Researcher: A histidine sits in a loop beside a short helix at this site on the target, a DUF1018 domain-containing protein from Elizabethkingia. The binder is a 90-residue helical miniprotein.

Target sequence: MKPQDELKAVFSHRNPIEIACIISGFTAHRTTMIEELTEKEVQDLLNIYKLKQVEKKKDLQQDEKACKSLRSKILAIAEKEGLKEPNSWEKFNDWMLHSSTLKKSLNKYNLSELKQLLKQMHALKTNNRKSAAKPMTAAWWKKGFENINLN

Starting binder: MTKEEAVKKLRRNLRTVIEIYKQNRNSGNSREIRRNFFSLLFRLMKSELREGVMSVRELIEILTSVADDEDLQKGLKKFIKKFRREFENQ

The predicted pose of the binder on its target:
Amino acid sequence: MKPQDELKAVFSHRNPIEIACIISGFTAHRTTMIEELTEKEVQDLLNIYKLKQVEKKKDLQQDEKACKSLRSKILAIAEKEGLKEPNSWEKFNDWMLHSSTLKKSLNKYNLSELKQLLKQMHALKTNNRKSAAKPMTAAWWKKGFENINLN
Amino acid sequence: MTKEEAVKKLRRNLRTVIEIYKQNRNSGNSREIRRNFFSLLFRLMKSELREGVMSVRELIEILTSVADDEDLQKGLKKFIKKFRREFENQ
């Protein structure tokens, strides 16, 4: 593979204006096009951005592990709180689409969104325990139980 | 570098950047692309101004000569006003 083609591949996930910004800045505004770089400039950019690509790949792998952990925690709470049945996804997927923080399927949440969703799940767990702990609500006190007020 | 060479260089770089912008302005990253586009225009023109070969007026003339798109011309009016304000009193 020619070094210039390799550099294009290294930049393949960047938008073209961002690429032009990089080339222009690197060449002290001589050019905005990869095709006008000298061989040395191409090699220098490859060295710089290959290192950045490796670092980004490590970060993505760490993020995927964190996402898997957060999804597992969210599912555990959902099963415990009755939002998901052990052998069925239908009830949980319905809840995710209509009631979750961003109203989309669990697999479409990124790391930051999963952290917020976990907070929602913990709040739901806390509210369910509070409901179970208070004197029976009107629905549970059909038998004449008094809903005793606090002073 | 001669003035003629500097004008050809800037015109080519501005044309290239404008063409890239026109091809990408409706993508999912349109706000970031627009910000980077005007930042790059600013840097290209500032670099040529610092070379001392062209005036602010000449730089603006080159930019407007390569801009052929009505929506781009609206954005360029604001950019040109900012560029003049920044550098014309220097």

Modeller: All structures and binding effects here are model predictions, not experimental findings. Each step is compared with the parent, the best design so far.

Researcher: What does Asn13His do in the binder's first helix?

Modeller: It is predicted to impair binding. Asn13 hydrogen-bonds to the backbone of target Arg30 and rests against Thr32. With histidine, the binder cannot be placed reliably. The ring may fit this loop less well than a small amide.

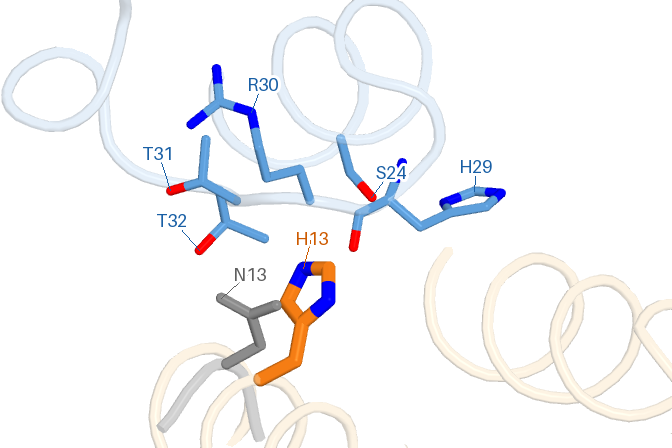
Asn13His near target Arg30 and Thr32, with the old side chain gray, the new one orange and target residues blue. Dashes in these pictures mark polar contacts in a single prediction; the text follows the consensus of the predictions, so the two can differ.

Researcher: And Asn13Lys with Val17Ala and Leu40Phe?

Modeller: Computed binding goes down. The mutations replace that same amide, shorten a side chain touching target Thr32, and enlarge one lying on Ala20 and Cys21. The docking is uncertain, and no single mutation can be blamed.

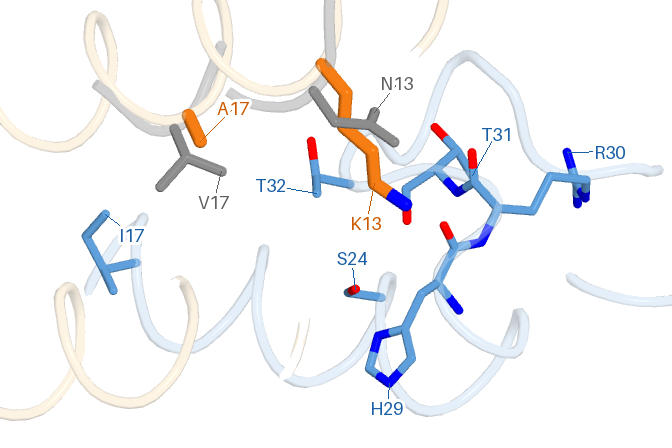
Asn13Lys and Val17Ala near target Arg30 and Thr32, with the variant laid onto the parent's pose.

Researcher: How does Ile20Leu fare in the first helix?

Modeller: It is superior by the score and becomes the parent. Isoleucine touches target Pro16 and Ile17, while leucine here touches only Pro16, so the contacts don't explain the gain. Leucine's greater preference for helices might contribute.

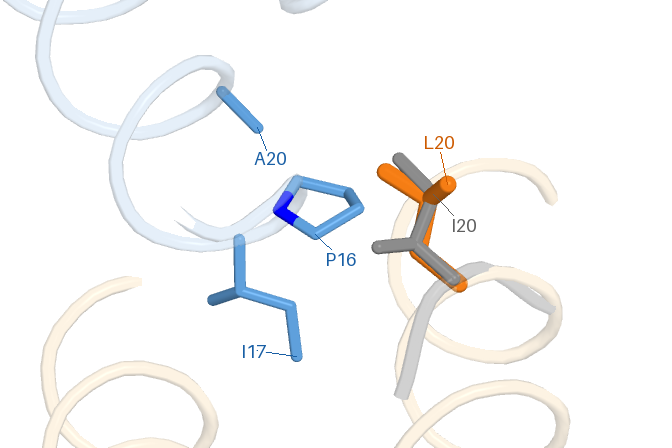
Ile20Leu beside target Pro16, Ile17 and Ala20.

Researcher: What about Lys9Leu, Glu32Asp and Ile33Phe together?

Modeller: They are predicted to destabilize the complex greatly. In the parent, Lys9 grazes target His29 and Arg30, Glu32 lies near the similarly charged Glu18, and Ile33 meets Asn15 and Ile17. Aspartate keeps the negative charge and phenylalanine adds bulk, but without a dependable pose the cause stays open.

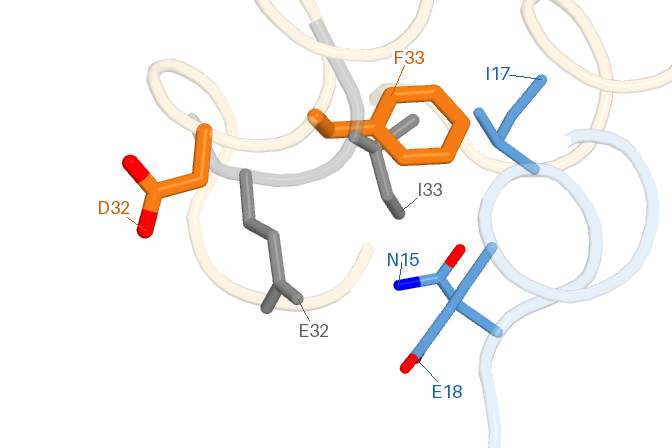
Ile33Phe and Glu32Asp near target Asn15, Ile17 and Glu18.

Researcher: What happens with Asn36Leu in the second helix?

Modeller: Computed binding goes up, and the mutation is kept. Asparagine only brushes the target, whereas leucine settles against its Ile17, Glu18 and Cys21. Binder Asn13 also gains a hydrogen bond to the target's His29 backbone, and binder Glu32 no longer sits close to Glu18. Fuller packing and less repulsion may both help.

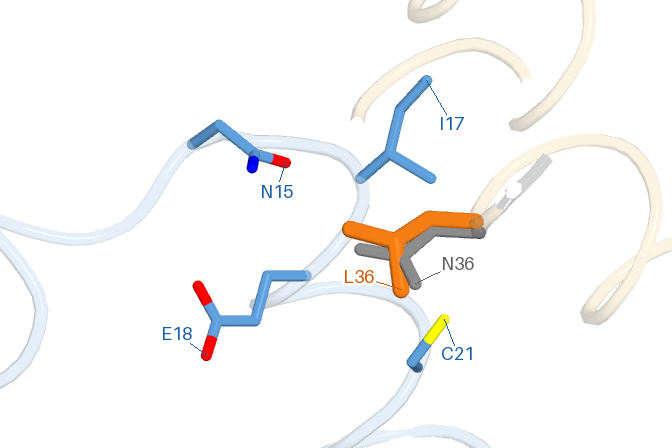
Asn36Leu beside target Ile17, Glu18 and Cys21.

Researcher: And Arg12Glu with Phe37Met and Leu40Ala?

Modeller: That variant is far inferior by the score, and its position on the target is unresolved. Arg12 forms a salt bridge with target Glu36, which glutamate would turn into repulsion. Alanine would cover less of target Ala20 and Cys21, while Phe37 has only slight contact with Ile17 to lose. Their separate effects are unknown.

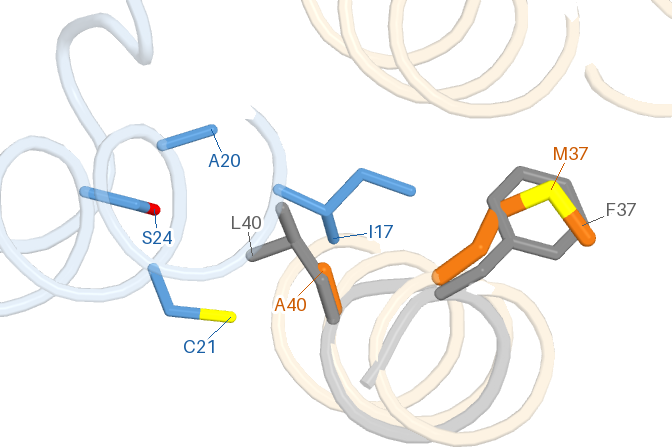
Leu40Ala and Phe37Met near target Ile17, Ala20 and Cys21, with the variant laid onto the parent's pose.

Researcher: What does Leu36Gln do?

Modeller: Computed binding is about level, so leucine stays. Glutamine still lies against target Ile17 and Glu18, but trades Cys21 for a hydrogen bond to Asn15. Binder Tyr21 loses contact with Ile17. Since both replacements do better than asparagine, filling this space may matter more than being nonpolar.

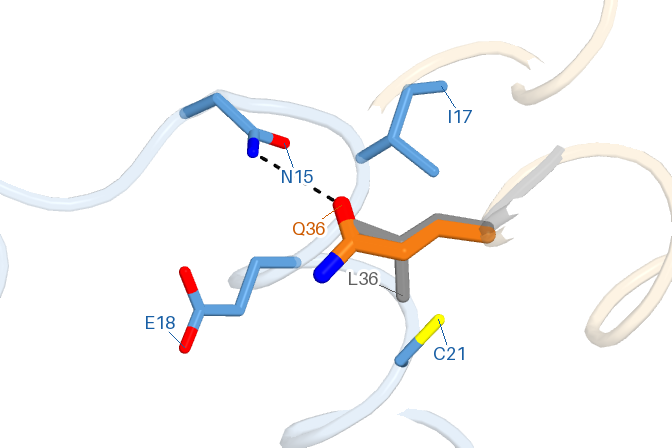
Leu36Gln among target Asn15, Ile17, Glu18 and Cys21.

Researcher: How about Arg12Lys, Arg43Ala and Lys81Glu?

Modeller: Together they are predicted to improve binding, and all three carry forward. Lysine preserves the salt bridge to target Glu36. In the second helix, Arg43 skims target Cys21 and His29, and alanine only His29. Position 81, in the fourth helix, has no lasting contact either way. Binder Asn13 loses its bond to the His29 backbone. These contacts don't account for the gain, and no mutation earns individual credit.

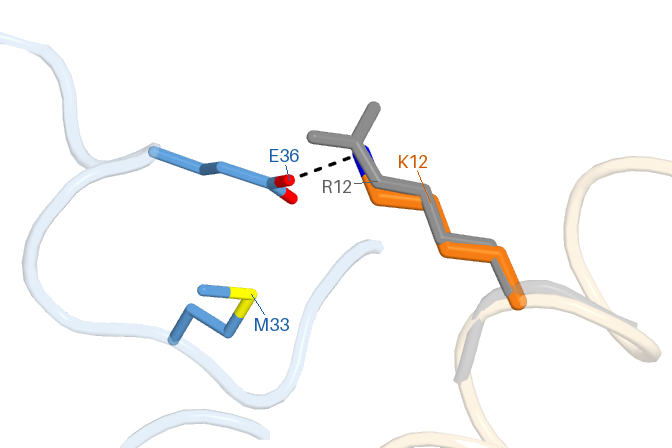
Arg12Lys near target Met33 and Glu36.

Researcher: What follows from Leu44Glu in the second helix?

Modeller: It is predicted to destabilize the complex. Leucine lies against target His29 and Thr32. Glutamate keeps His29 and hydrogen-bonds to it and Ser24, but leaves Thr32. Binder Asn13 switches its backbone bond from Arg30 to His29, Val17 loses Thr32, and Leu36 loses Cys21. The new bonds probably cannot repay the lost packing and the cost of partly burying a charge.

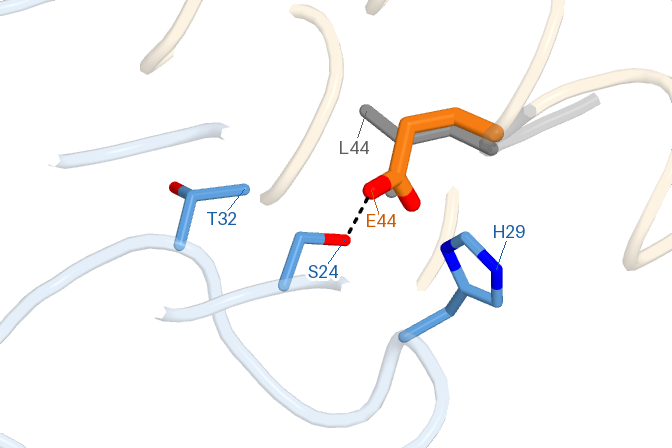
Leu44Glu near target Ser24, His29 and Thr32.

Researcher: And Leu20Phe?

Modeller: Computed binding goes down sharply. Phenylalanine keeps leucine's contact with target Pro16 and adds Ala20. The contacts alone don't explain the drop, though a rigid ring may be too bulky here.

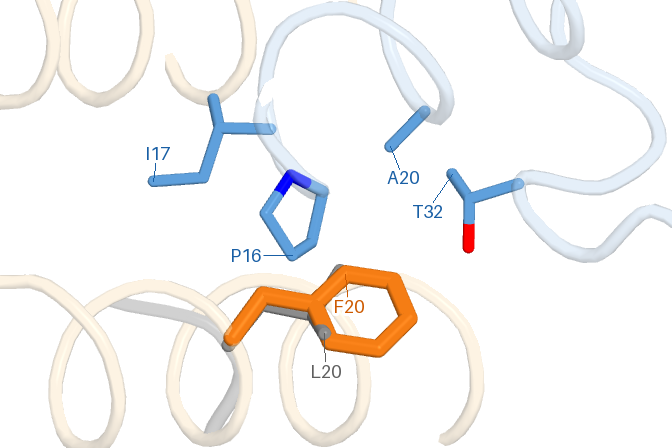
Leu20Phe near target Pro16, Ile17 and Ala20.

Researcher: What does Thr16His do in the first helix?

Modeller: It is predicted to stabilize the complex and joins the parent. Threonine touches only target Met33. Histidine keeps that contact, leans on Thr32 and hydrogen-bonds to it. Binder Lys12 now reaches Met33, while Asn13 gains contact with Thr31 and a bond to the Thr32 backbone. A ring that can both pack and hydrogen-bond seems to suit this partly polar loop.

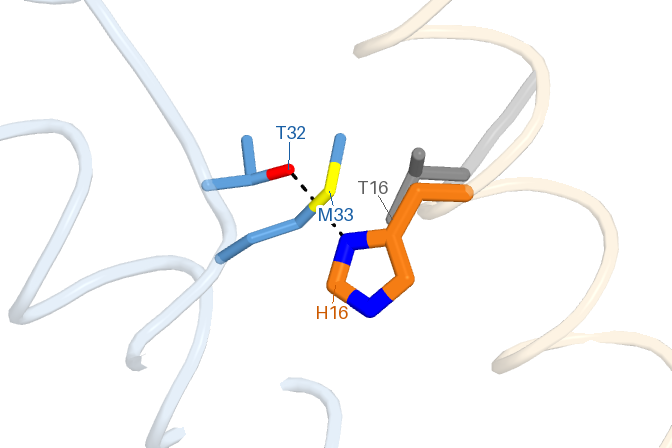
Thr16His beside target Thr32 and Met33.

Researcher: How does Phe42His compare?

Modeller: It is roughly equal by the score and is not kept. Neither ring at this second-helix position makes sustained contact with the target.

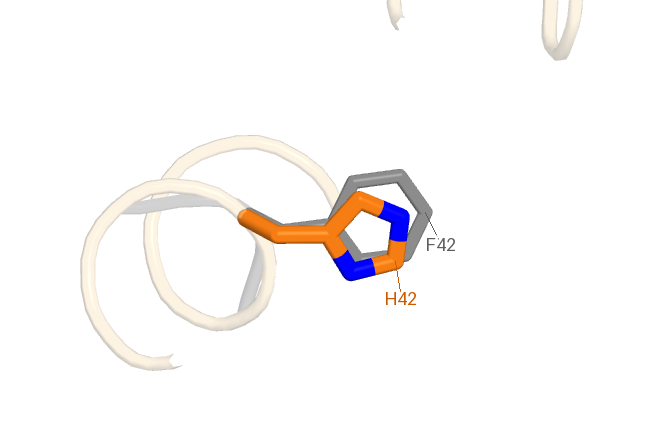
Phe42His, with no target residue close enough to draw.

Researcher: What does Leu20Phe do in this parent?

Modeller: It is again predicted to impair binding severely. Both side chains touch target Pro16 and Ile17 here, but with phenylalanine, binder Tyr21 loses Ile17. The same result in two parents suggests a poor fit for the ring itself.

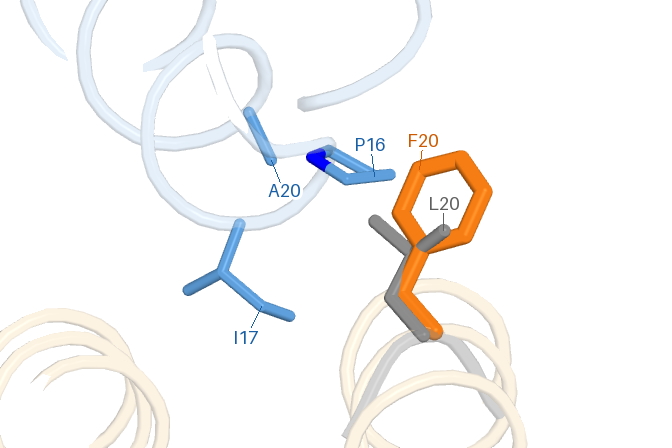
Leu20Phe beside target Pro16, Ile17 and Ala20.

Researcher: And Glu88Ala, in the binder's tail?

Modeller: Computed binding hardly moves, so glutamate stays. Neither residue engages the target consistently, so removing the charge costs no interaction.

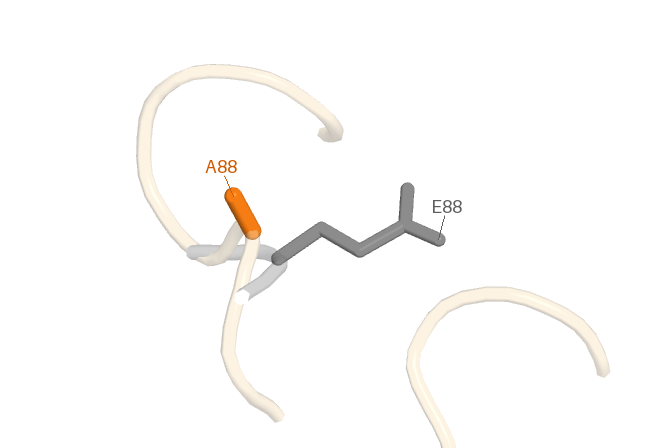
Glu88Ala, with no target residue near enough to show.

Researcher: What about Ser30Pro in the second helix?

Modeller: The two designs are about even by the score, and serine remains. Neither residue has a regular partner on the target. Proline can disrupt helices, but may be tolerated this near the start of one.

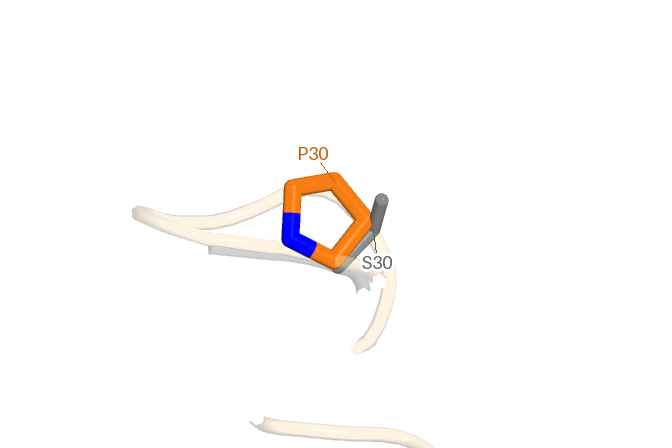
Ser30Pro, with no target residue within drawing range.

Researcher: How does Asn89Gly fare?

Modeller: It is predicted to leave binding essentially unchanged and is set aside. This tail position holds no contact with the target before or after.

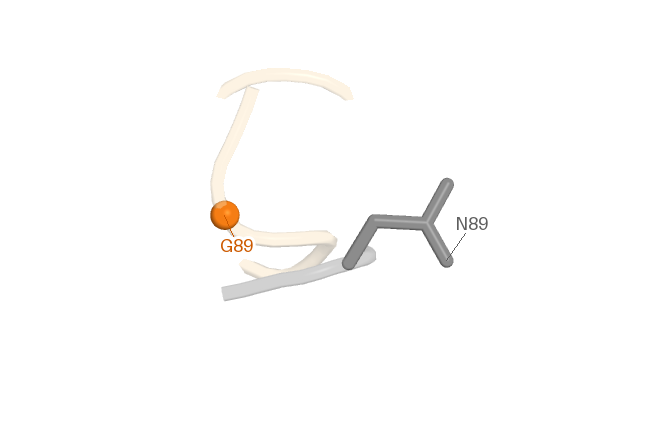
Asn89Gly, with the old binder laid onto the new pose and no target residue close enough to draw.

Researcher: And Leu40Phe alone, in the second helix?

Modeller: It is inferior by the score. Phenylalanine keeps target Ala20 and Cys21 and adds Ser24. However, binder Asn13 loses Thr31 and its bonds to the Arg30 and Thr32 backbones, bonding to the His29 backbone instead. The larger ring may shift the binder against the loop.

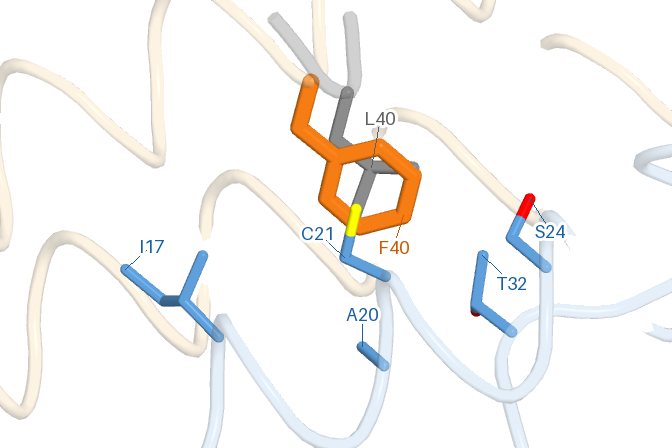
Leu40Phe near target Ala20, Cys21 and Ser24.

Researcher: Which design is best overall?

Modeller: The one carrying Arg12Lys, Thr16His, Ile20Leu, Asn36Leu, Arg43Ala and Lys81Glu. It is far superior to the start by the score, and its interface is predicted with confidence.

Final binder: MTKEEAVKKLRKNLRHVIELYKQNRNSGNSREIRRLFFSLLFALMKSELREGVMSVRELIEILTSVADDEDLQKGLKKFIEKFRREFENQ

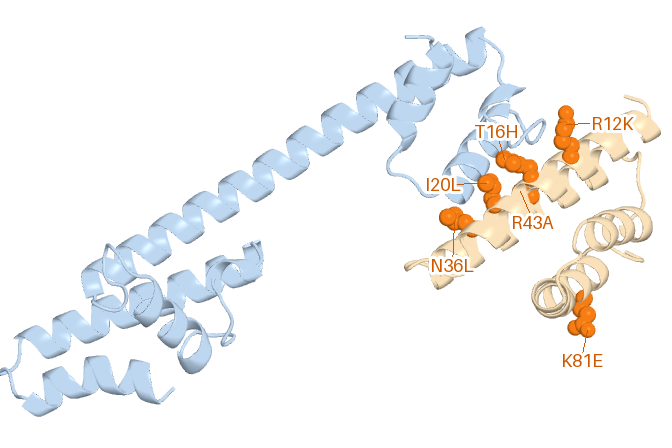
The final complex, with the target pale blue, the binder pale orange and side chains that differ from the start as orange spheres.

Researcher: What does this target want from a binder?

Modeller: Against the target's loop, the predictions favor a small amide at binder position 13 to bond with the Arg30 and Thr32 backbones, and histidine at 16 for Thr32 and Met33. Nonpolar Val17 and Leu44 cover Thr32, with Leu44 also meeting His29. A positive side chain at 12 pairs with target Glu36.

Against the target's helix, they favor leucine at binder position 20 for Pro16 and Ile17, leucine at 40 for Ala20 and Cys21, and leucine or glutamine at 36 for Ile17 and Glu18.

They argue against phenylalanine at 20 or 40, histidine at 13 and glutamate at 44. Reversing the charge at 12 is suspect, though it appears only alongside other mutations. Added contacts seem to help most when they leave the existing hold on the loop intact.